# Shaping a minibinder against a B30.2/SPRY domain

Our target is a B30.2/SPRY domain-containing protein from Clupeocephala.

Target sequence: MVTTLHNRPDNPKRFDRHNVVLGKDGFSSGRFYYEVKVKGKTRWTLGVARESIDRKGKITLSPEDGLCVVYLRDVNVYKASTSPHVLLSLREMPQKVGVFVDYEEGQVSFYDVEARSHIYSFTDCNFTEKLYPYFNPSGNAGGKNSAPLIISPVNHTH

Starting binder: MDRSKYKFALAAPRPEDGTVRLFFRYRDENGKYKVQLVFIPLEEFEKKKYTEDQFYDLLEKELAQ

A model of the two together, with the target as the first chain:
């Protein structure tokens, strides 16, 4: 029961934020986890978004905008959306990224699933709204970013 | 190992992989929350009906490596 997110055809007039997909269900308590296969992609954004996030306006990928995300830009530039955004030093390009959230503890953690290694954690978050899984497969980049995101079912427990 | 440093958080079956991911929360030396993953076969998870104490036994084996 995996979900596949395909890139839309390239459109030079389309902003990157228009490729964003939110998970079907939002969560306001407990712990939840999902995995995303990112193999073959050169650009993507993954994490969680608050229910109140402004999807129509400018999104600067910041905690103030309600986003806790890790993203890949260009071939190998990985960052986390802290204030300011931080560059991540990864030993290998992840093929599958795990996203773990503990709502009450205010934690969002990212893992390289196959390497069993930690990527980054947002801590001390004060969540007060429903959180949704957040996915951006980004544009196709003339075929260079055509691989899909493949999303596992969300696990949730209280 | 000191079990009190870890708190079991979630068992996440992945039928497509034939595994279950077990998550344990802990704080690192800088006070930042992290999660330790332990993988077990799905067939074993369904057969053995692990208790939470047995999840911690699996964690100890993982950390000893």
């Amino acid at each position: 029961m995996v979900t596949t997110l395909h890139n839309r055809p390239d459109n030079p007039k389309r902003f990157d934020r228009h490729n964003v997909v939110l998970g079907k269900d939002g969560f306001s308590s407990g712990r939840f986890y999902y995995e995303v296969k990112v193999k073959g992609k050169t650009r993507w954004t993954l994490g969680v978004a608050r229910e109140s996030i402004d999807r129509k306006g400018k999104i600067t990928l910041s905690p103030e905008d309600g986003l806790c995300v890790v993203y890949l830009r260009d071939v190998n530039v990985y960052k986390a959306s802290t204030s300011p955004h931080v560059l991540l030093s990864l030993r290998e390009m992840p093929q599958k990224v795990g996203v773990f959230v503990d709502y009450e503890e205010g934690q969002v953690s990212f893992y390289d699933v196959e390497a069993r290694s930690h990527i980054y954690s947002f801590t001390d978050c004060n969540f007060t709204e429903k959180l949704y899984p957040y996915f951006n497969p980004s544009g196709n980049a003339g075929g260079k970013n055509s691989a899909p995101l493949i999303i596992s079912p969300v696990n949730h427990t209280h | 190992m000191d079990r009190s440093k870890y708190k079991f958080a979630l068992a996440a079956p992945r039928p497509e992989d034939g595994t279950v991911r077990l998550f344990f929360r802990y704080r690192d030396e800088n006070g930042k929350y992290k999660v330790q993953l332990v993988f077990i076969p799905l067939e074993e998870f369904e057969k053995k009906k692990y208790t939470e104490d047995q999840f911690y036994d699996l964690l100890e084996k993982e950390l000893a490596q």

Every structure and every statement about binding here comes from computation, and none from experiment.

## Round 1: Leu10→Ala

We begin with Leu10→Ala in the binder's first strand, and predicted binding is reduced. The leucine lies against target Tyr33, Asn155 and Thr157; with alanine, the binder cannot be placed reliably. A methyl group is probably too short to cover this patch. The starting design remains the running best.

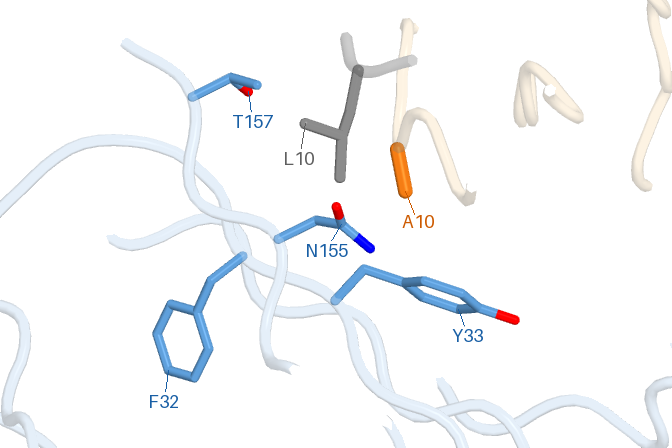
Leu10→Ala, with the old side chain in gray, the new one in orange, and target Phe32, Tyr33, Asn155 and Thr157 in blue. Throughout, dashed lines are the polar contacts of just the one model drawn; the discussion ignores those that don't recur across predictions.

## Round 2: Four aromatic side chains

Next come Leu10→Phe, Ala12→Tyr, Arg14→Tyr and Arg21→Phe, together a predicted loss. Binder Leu10 and Ala12 originally touch target Tyr33, and both arginines form salt bridges with target Glu35. The variant has no dependable pose. The rings cannot replace those charges and may crowd one another, but we cannot single out an edit.

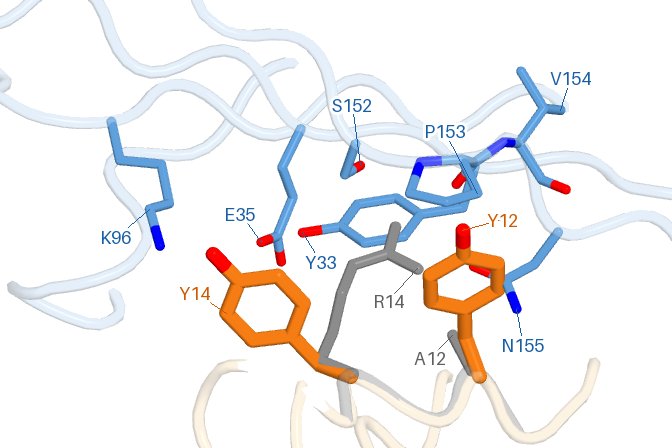
Arg14→Tyr and Ala12→Tyr, laid onto the earlier pose near target Tyr33, Glu35 and Asn155.

## Round 3: A loop and two strands

With Glu16→Arg, Arg21→Ala, Tyr33→Leu and Phe39→Asp, predicted binding is about unchanged. Yet the binder moves. Notice that each chain has its own Tyr33: the binder's sits by target Glu105 and Gln107, whereas its leucine replacement lands on target Tyr33 and Glu35. Binder Ala21 loses the bridge to target Glu35, binder Arg16 hydrogen-bonds to target Asn126, and binder Asp39 only grazes target Arg31. This says little about the original arrangement, and we keep the starting design.

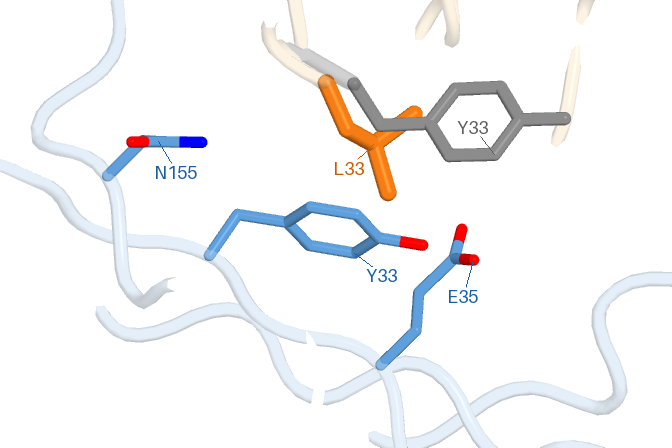
Binder Tyr33→Leu near target Tyr33, Glu35 and Asn155, with the old binder laid onto the new pose.

## Round 4: Leu37→Met

Leu37→Met, in the third strand, brings a large predicted gain. Leucine touches target Tyr111; methionine keeps that contact and also reaches target Arg116. Its longer, unbranched chain plausibly follows this surface better. Binder Phe23 now meets target Tyr111 too, although the salt bridge from binder Asp17 to target Lys96 disappears. We carry Met37 forward in the new running best.

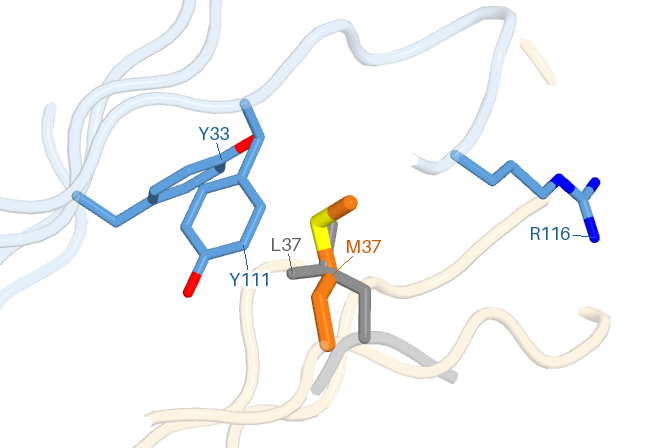
Leu37→Met beside target Tyr33, Tyr111 and Arg116.

## Round 5: Ala9→Met

Ala9→Met, in the first strand, is expected to hurt badly. Both residues make a backbone hydrogen bond to target Arg31 and touch target Phe100, and methionine adds packing against that arginine. These local contacts do not explain the loss. Elsewhere, binder Leu10 leaves target Phe32 and binder Arg21 leaves target Tyr33, so the cost may lie in how the neighbors adjust. We set this variant aside.

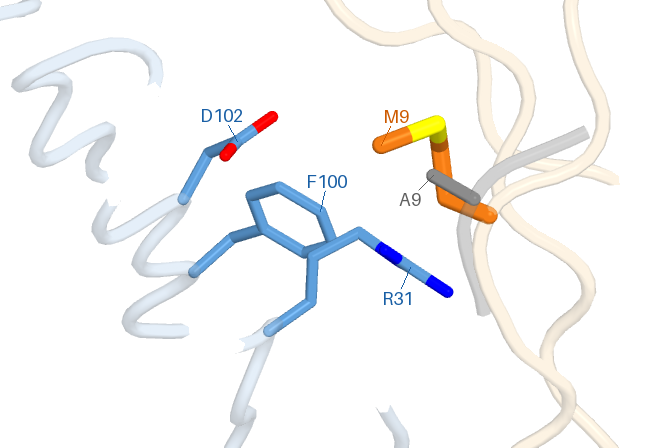
Ala9→Met beside target Arg31, Phe100 and Asp102.

## Round 6: Phe39→Tyr

Adding a hydroxyl through Phe39→Tyr leaves predicted binding much the same. This third-strand phenylalanine rests against target Val113 and Arg116. Tyrosine stays against the arginine and hydrogen-bonds to the valine's backbone. Meanwhile binder Arg21 loses packing, which may offset the new bond. Phe39 stays.

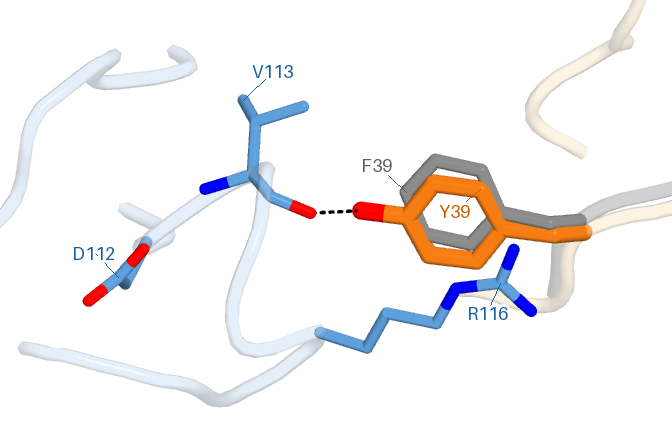
Phe39→Tyr with target Asp112, Val113 and Arg116.

## Round 7: Tyr33→Gln

Binder Tyr33→Gln, also in the third strand, makes no appreciable predicted difference. The ring lies along target Asp102, Glu105 and Gln107. Glutamine instead touches target Thr123 and hydrogen-bonds to the backbones of target Glu105 and Asp124, while the backbone bond to target Gln107 survives. This polar patch seems to accept either side chain, and the running best stands.

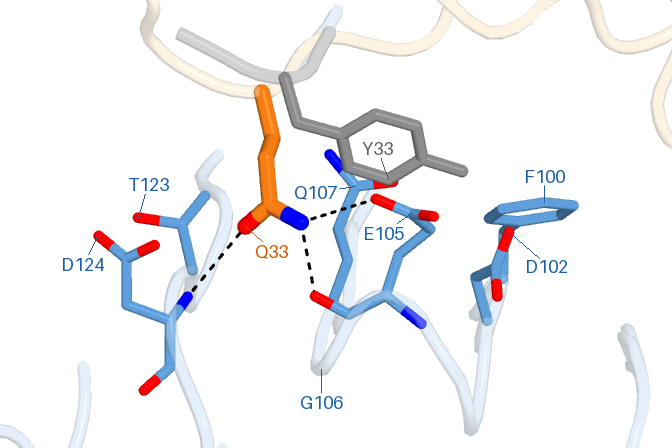
Binder Tyr33→Gln among target Asp102, Glu105, Gln107, Thr123 and Asp124.

## Round 8: Charges on the first two strands

Combining Ala11→Leu, Arg14→Asp, Arg21→Tyr and Phe23→Lys gives a large predicted loss. No reliable pose emerges, so we reason from the old contacts. Binder Ala11 hardly meets the target, but both arginines pair with target Glu35, which aspartate could repel. Binder Phe23 sits among target Tyr33, Phe100 and Tyr111, where burying a lysine's charge could be costly. We cannot separate these possibilities.

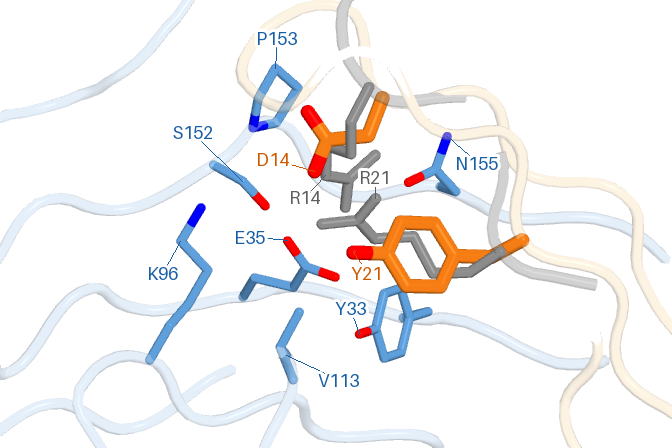
Arg14→Asp and Arg21→Tyr, laid onto the earlier pose near target Tyr33, Glu35 and Lys96.

## Round 9: Histidines and tryptophans

Now we try Pro13→His, Arg14→His, Lys34→Trp and Phe39→Trp, and predicted binding is sharply reduced. The binder's placement again becomes uncertain. Its Pro13 and Lys34 have only glancing contacts to lose, whereas its Arg14 bonds to target Glu35, Ser152, Pro153 and Asn155. Histidine may fit that site poorly, or tryptophan may crowd target Val113 and Arg116, but the cause is unresolved.

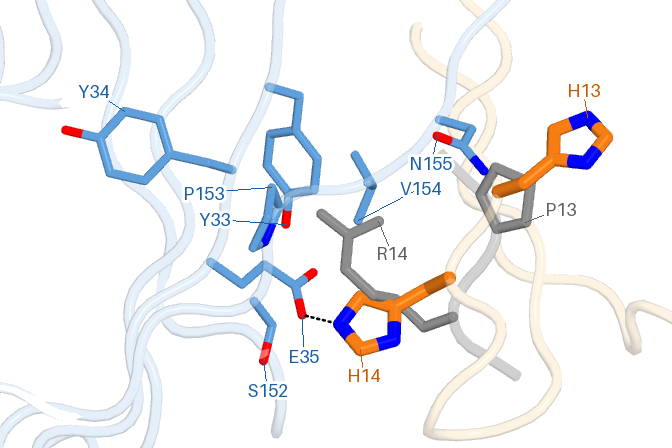
Arg14→His and Pro13→His near target Tyr33, Glu35, Ser152 and Asn155.

## Round 10: Phe39→Arg

On its own, Phe39→Arg produces a large predicted loss. Recall that the phenylalanine lies against target Val113 and Arg116. With arginine, no convincing complex is modelled. A reasonable inference is that we have exchanged hydrophobic packing for repulsion between positive charges.

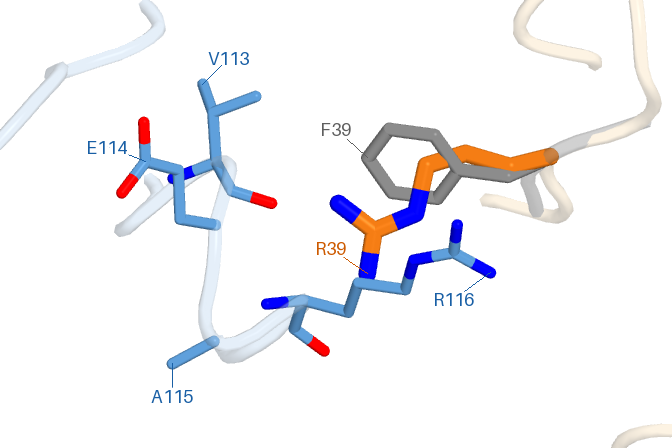
Phe39→Arg, laid onto the earlier pose beside target Val113, Glu114, Ala115 and Arg116.

## Round 11: Edits across three strands

Ala9→Pro, Arg21→His, Arg27→Ile and Met37→Gln are together expected to hurt greatly. We have no trustworthy pose, and several suspects. Proline lacks an amide hydrogen and could disturb the backbone bond to target Arg31. Replacing the arginines removes the partners of target Glu35 and Glu105, and glutamine brings a polar group to where methionine meets target Tyr111. The running best still carries only Leu37→Met.

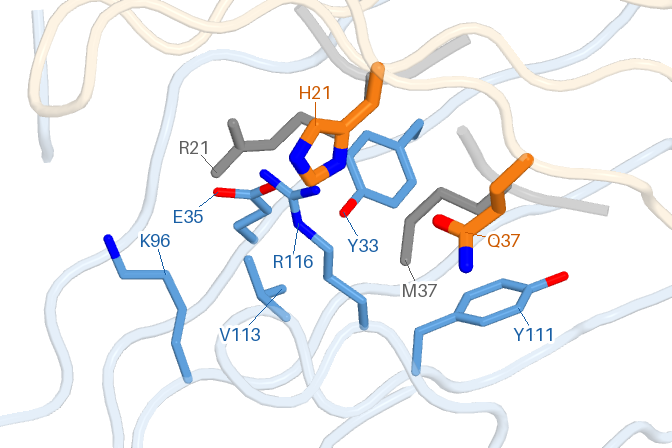
Arg21→His and Met37→Gln with target Tyr33, Glu35, Tyr111 and Arg116.

## Round 12: Arg14→Leu

Predicted binding is essentially unchanged by Arg14→Leu. Arginine's salt bridge to target Glu35 goes, as do its hydrogen bonds to target Ser152, Pro153 and Asn155. Leucine simply rests against the glutamate, while binder Pro13 gains a backbone bond to target Asn155. So an elaborate polar network can be dispensable, perhaps because water competes for the same groups. We retain Arg14.

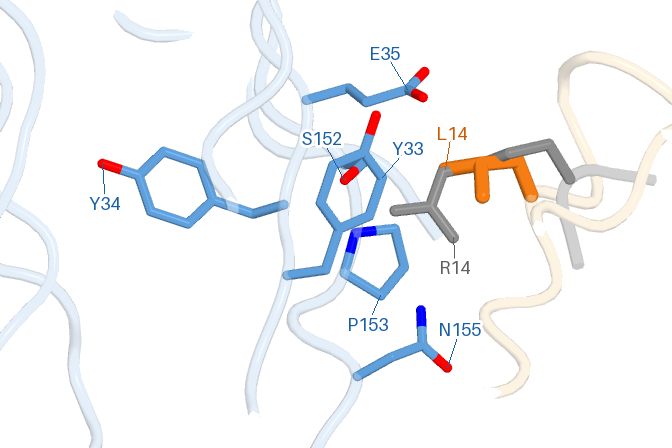
Arg14→Leu near target Glu35, Ser152, Pro153 and Asn155.

## Round 13: Phe23→Ile

Phe23→Ile, in the second strand, is expected to help. Isoleucine keeps the contacts with target Tyr33 and Phe100 but gives up target Tyr111. Nearby, binder Arg25 settles against target Phe100 and Asp102. Isoleucine is still hydrophobic, and its β-branched shape suits a strand; it may also leave its neighbors more room. Ile23 joins Met37 in the running best.

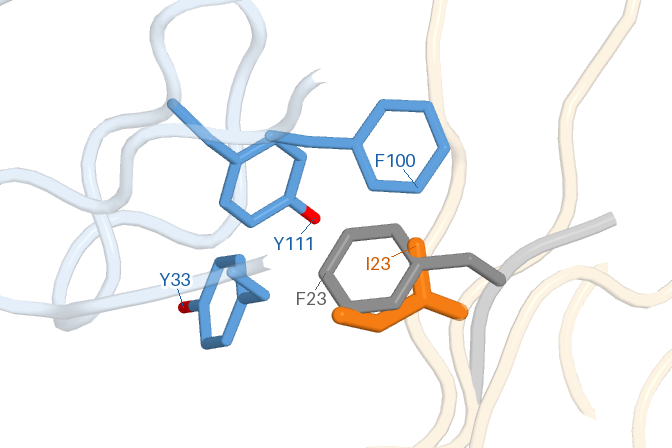
Phe23→Ile among target Tyr33, Phe100 and Tyr111.

## Round 14: Aromatics and a glutamine

For Ala11→Tyr, Arg21→Gln, Arg25→Phe and Tyr33→Phe, the outcome is a large predicted loss. Beforehand, binder Arg21 pairs with target Glu35, binder Arg25 pairs with target Asp102 and Glu105, and binder Tyr33 touches target Gln107 and Thr123. Afterward, the binder has no well-defined position. Leaving both acidic patches without these partners is a plausible cause, though no edit is isolated.

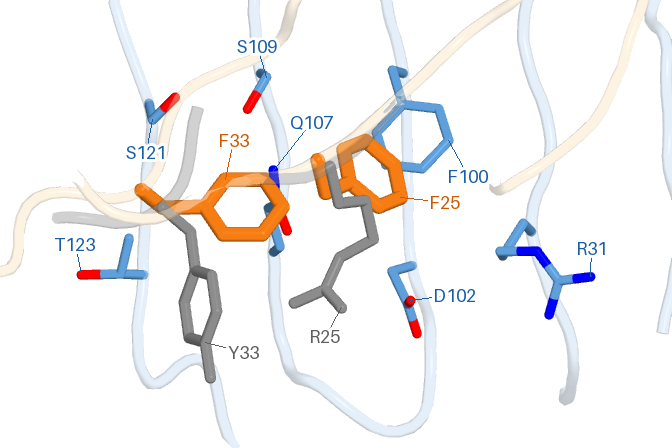
Binder Tyr33→Phe and Arg25→Phe, laid onto the earlier pose near target Phe100, Asp102, Gln107 and Thr123.

## Round 15: Aliphatics and an asparagine

Arg14→Val, Arg21→Ile, Tyr33→Asn and Val35→Leu greatly reduce predicted binding. Binder Val14 touches target Glu35 and binder Ile21 touches target Tyr33, but neither can form a salt bridge. Binder Asn33 preserves the tyrosine's contacts, while binder Leu35 loses target Tyr111. Since replacing Arg14 alone is tolerated, we might suspect the removal of both charges, or a poorer fit at binder position 35. None of these edits is kept.

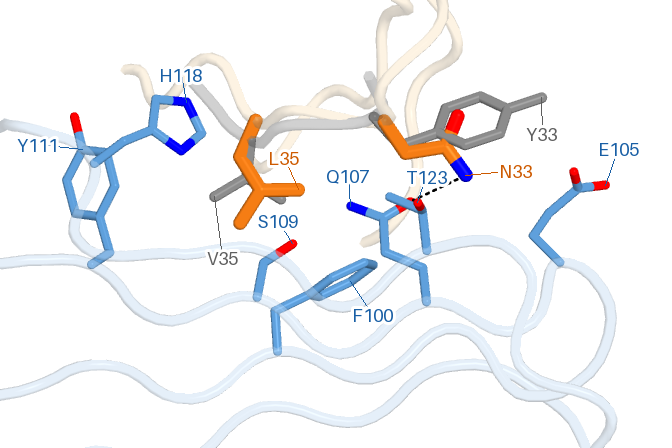
Binder Tyr33→Asn and Val35→Leu with target Phe100, Gln107, Ser109, Tyr111 and Thr123.

## Round 16: Methionines and lysines

With Ala9→Met, Leu10→Met, Arg14→Lys and Tyr33→Lys, predicted binding is improved. Binder Met10 keeps leucine's contacts and extends to target Arg31, Phe32 and Thr157, and binder Met9 also leans on that arginine. Binder Lys14 retains the hydrogen bonds at its site, without the bridge to target Glu35. Binder Lys33 adds a salt bridge to target Glu105.

Broader packing and a new charge pair could both contribute, but the credit belongs to the group. Remember that Ala9→Met alone is a large predicted loss in round 5, so its effect may depend on its neighbors. All four edits enter the running best.

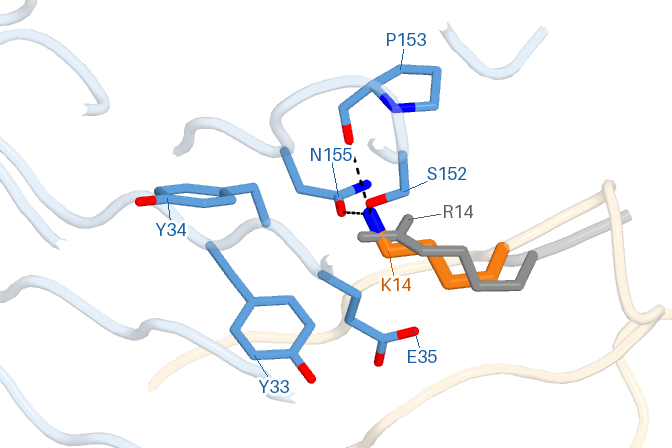
Arg14→Lys near target Tyr33, Glu35, Ser152, Pro153 and Asn155.

## Round 17: Arg25→Glu

Reversing a second-strand charge with Arg25→Glu gives a predicted loss. Arginine bridges to target Asp102 and Glu105; glutamate merely brushes target Gln107. The likely reason is that this acidic patch attracts a positive side chain and repels a negative one. Arg25 stays.

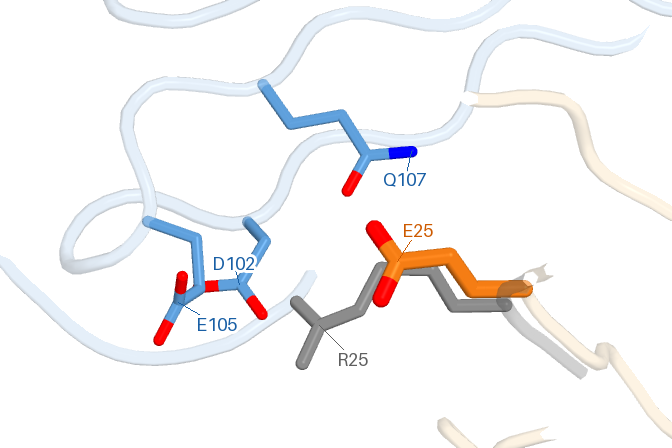
Arg25→Glu beside target Asp102, Glu105 and Gln107.

## Round 18: Ala12→Met

Back on the first strand, Ala12→Met is expected to hurt. Both side chains touch target Tyr33 and Asn155, so the added length finds no new partner. Binder Arg21, meanwhile, loses its packing against target Tyr33 and Glu35, which suggests crowding. We keep the alanine.

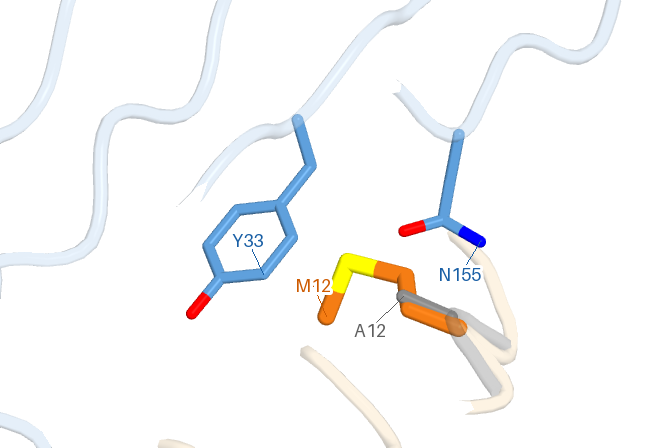
Ala12→Met beside target Tyr33 and Asn155.

## Round 19: Phe39→Leu

After Phe39→Leu, predicted binding holds roughly steady. Phenylalanine here contacts target Tyr111, Val113 and Arg116, while leucine only skims the valine. The ring's packing therefore seems to contribute little, and the running best is unchanged.

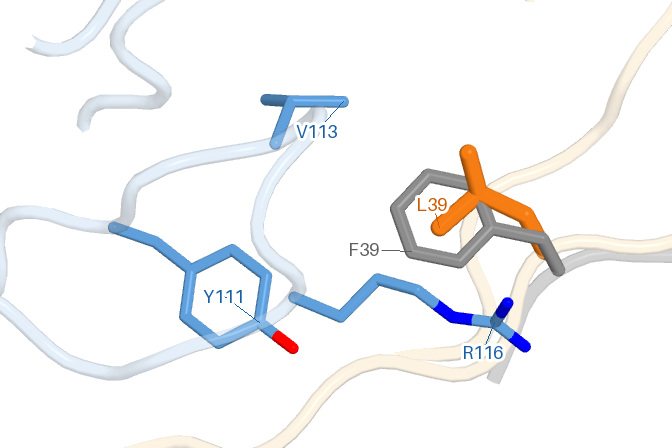
Phe39→Leu with target Tyr111, Val113 and Arg116.

## What the predictions favor

The overall best is the round 16 design, with a confidently modelled interface and a large predicted gain over the start. It carries Ala9→Met, Leu10→Met, Arg14→Lys, Phe23→Ile, Tyr33→Lys and Leu37→Met.

Final binder: MDRSKYKFMMAAPKPEDGTVRLIFRYRDENGKKKVQMVFIPLEEFEKKKYTEDQFYDLLEKELAQ

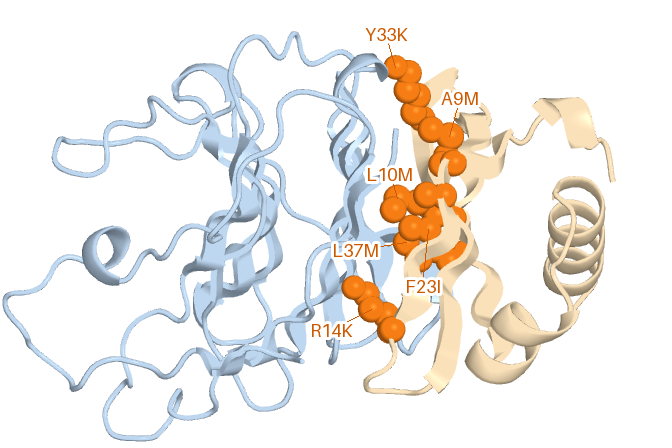
The final complex, with the target in pale blue, the binder in pale orange, and side chains that differ from the start as orange spheres.

So what does this target want? The predictions favor hydrophobic side chains over target Tyr33, Phe100 and Tyr111, supplied by binder Met10, Ile23, Val35 and Met37. Of these, Ile23 and Met37 each show a predicted gain as a single edit. Size matters position by position: alanine appears too small at binder position 10, yet is preferred to methionine at 12, and binder Met9 is supported only in combination.

Around that center, the predictions favor positive charges facing the target's acids: binder Arg21 by target Glu35, and binder Arg25 by target Asp102 and Glu105, with binder Lys33 alongside. The evidence is clearest for Arg25, since Arg21 is never edited alone. Binder positions 14, 33 and 39 allow more freedom, accepting leucine, glutamine, and tyrosine or leucine, respectively.

Finally, the predictions favor avoiding glutamate at binder position 25, arginine at binder position 39 beside target Arg116, and combinations that strip several salt bridges at once.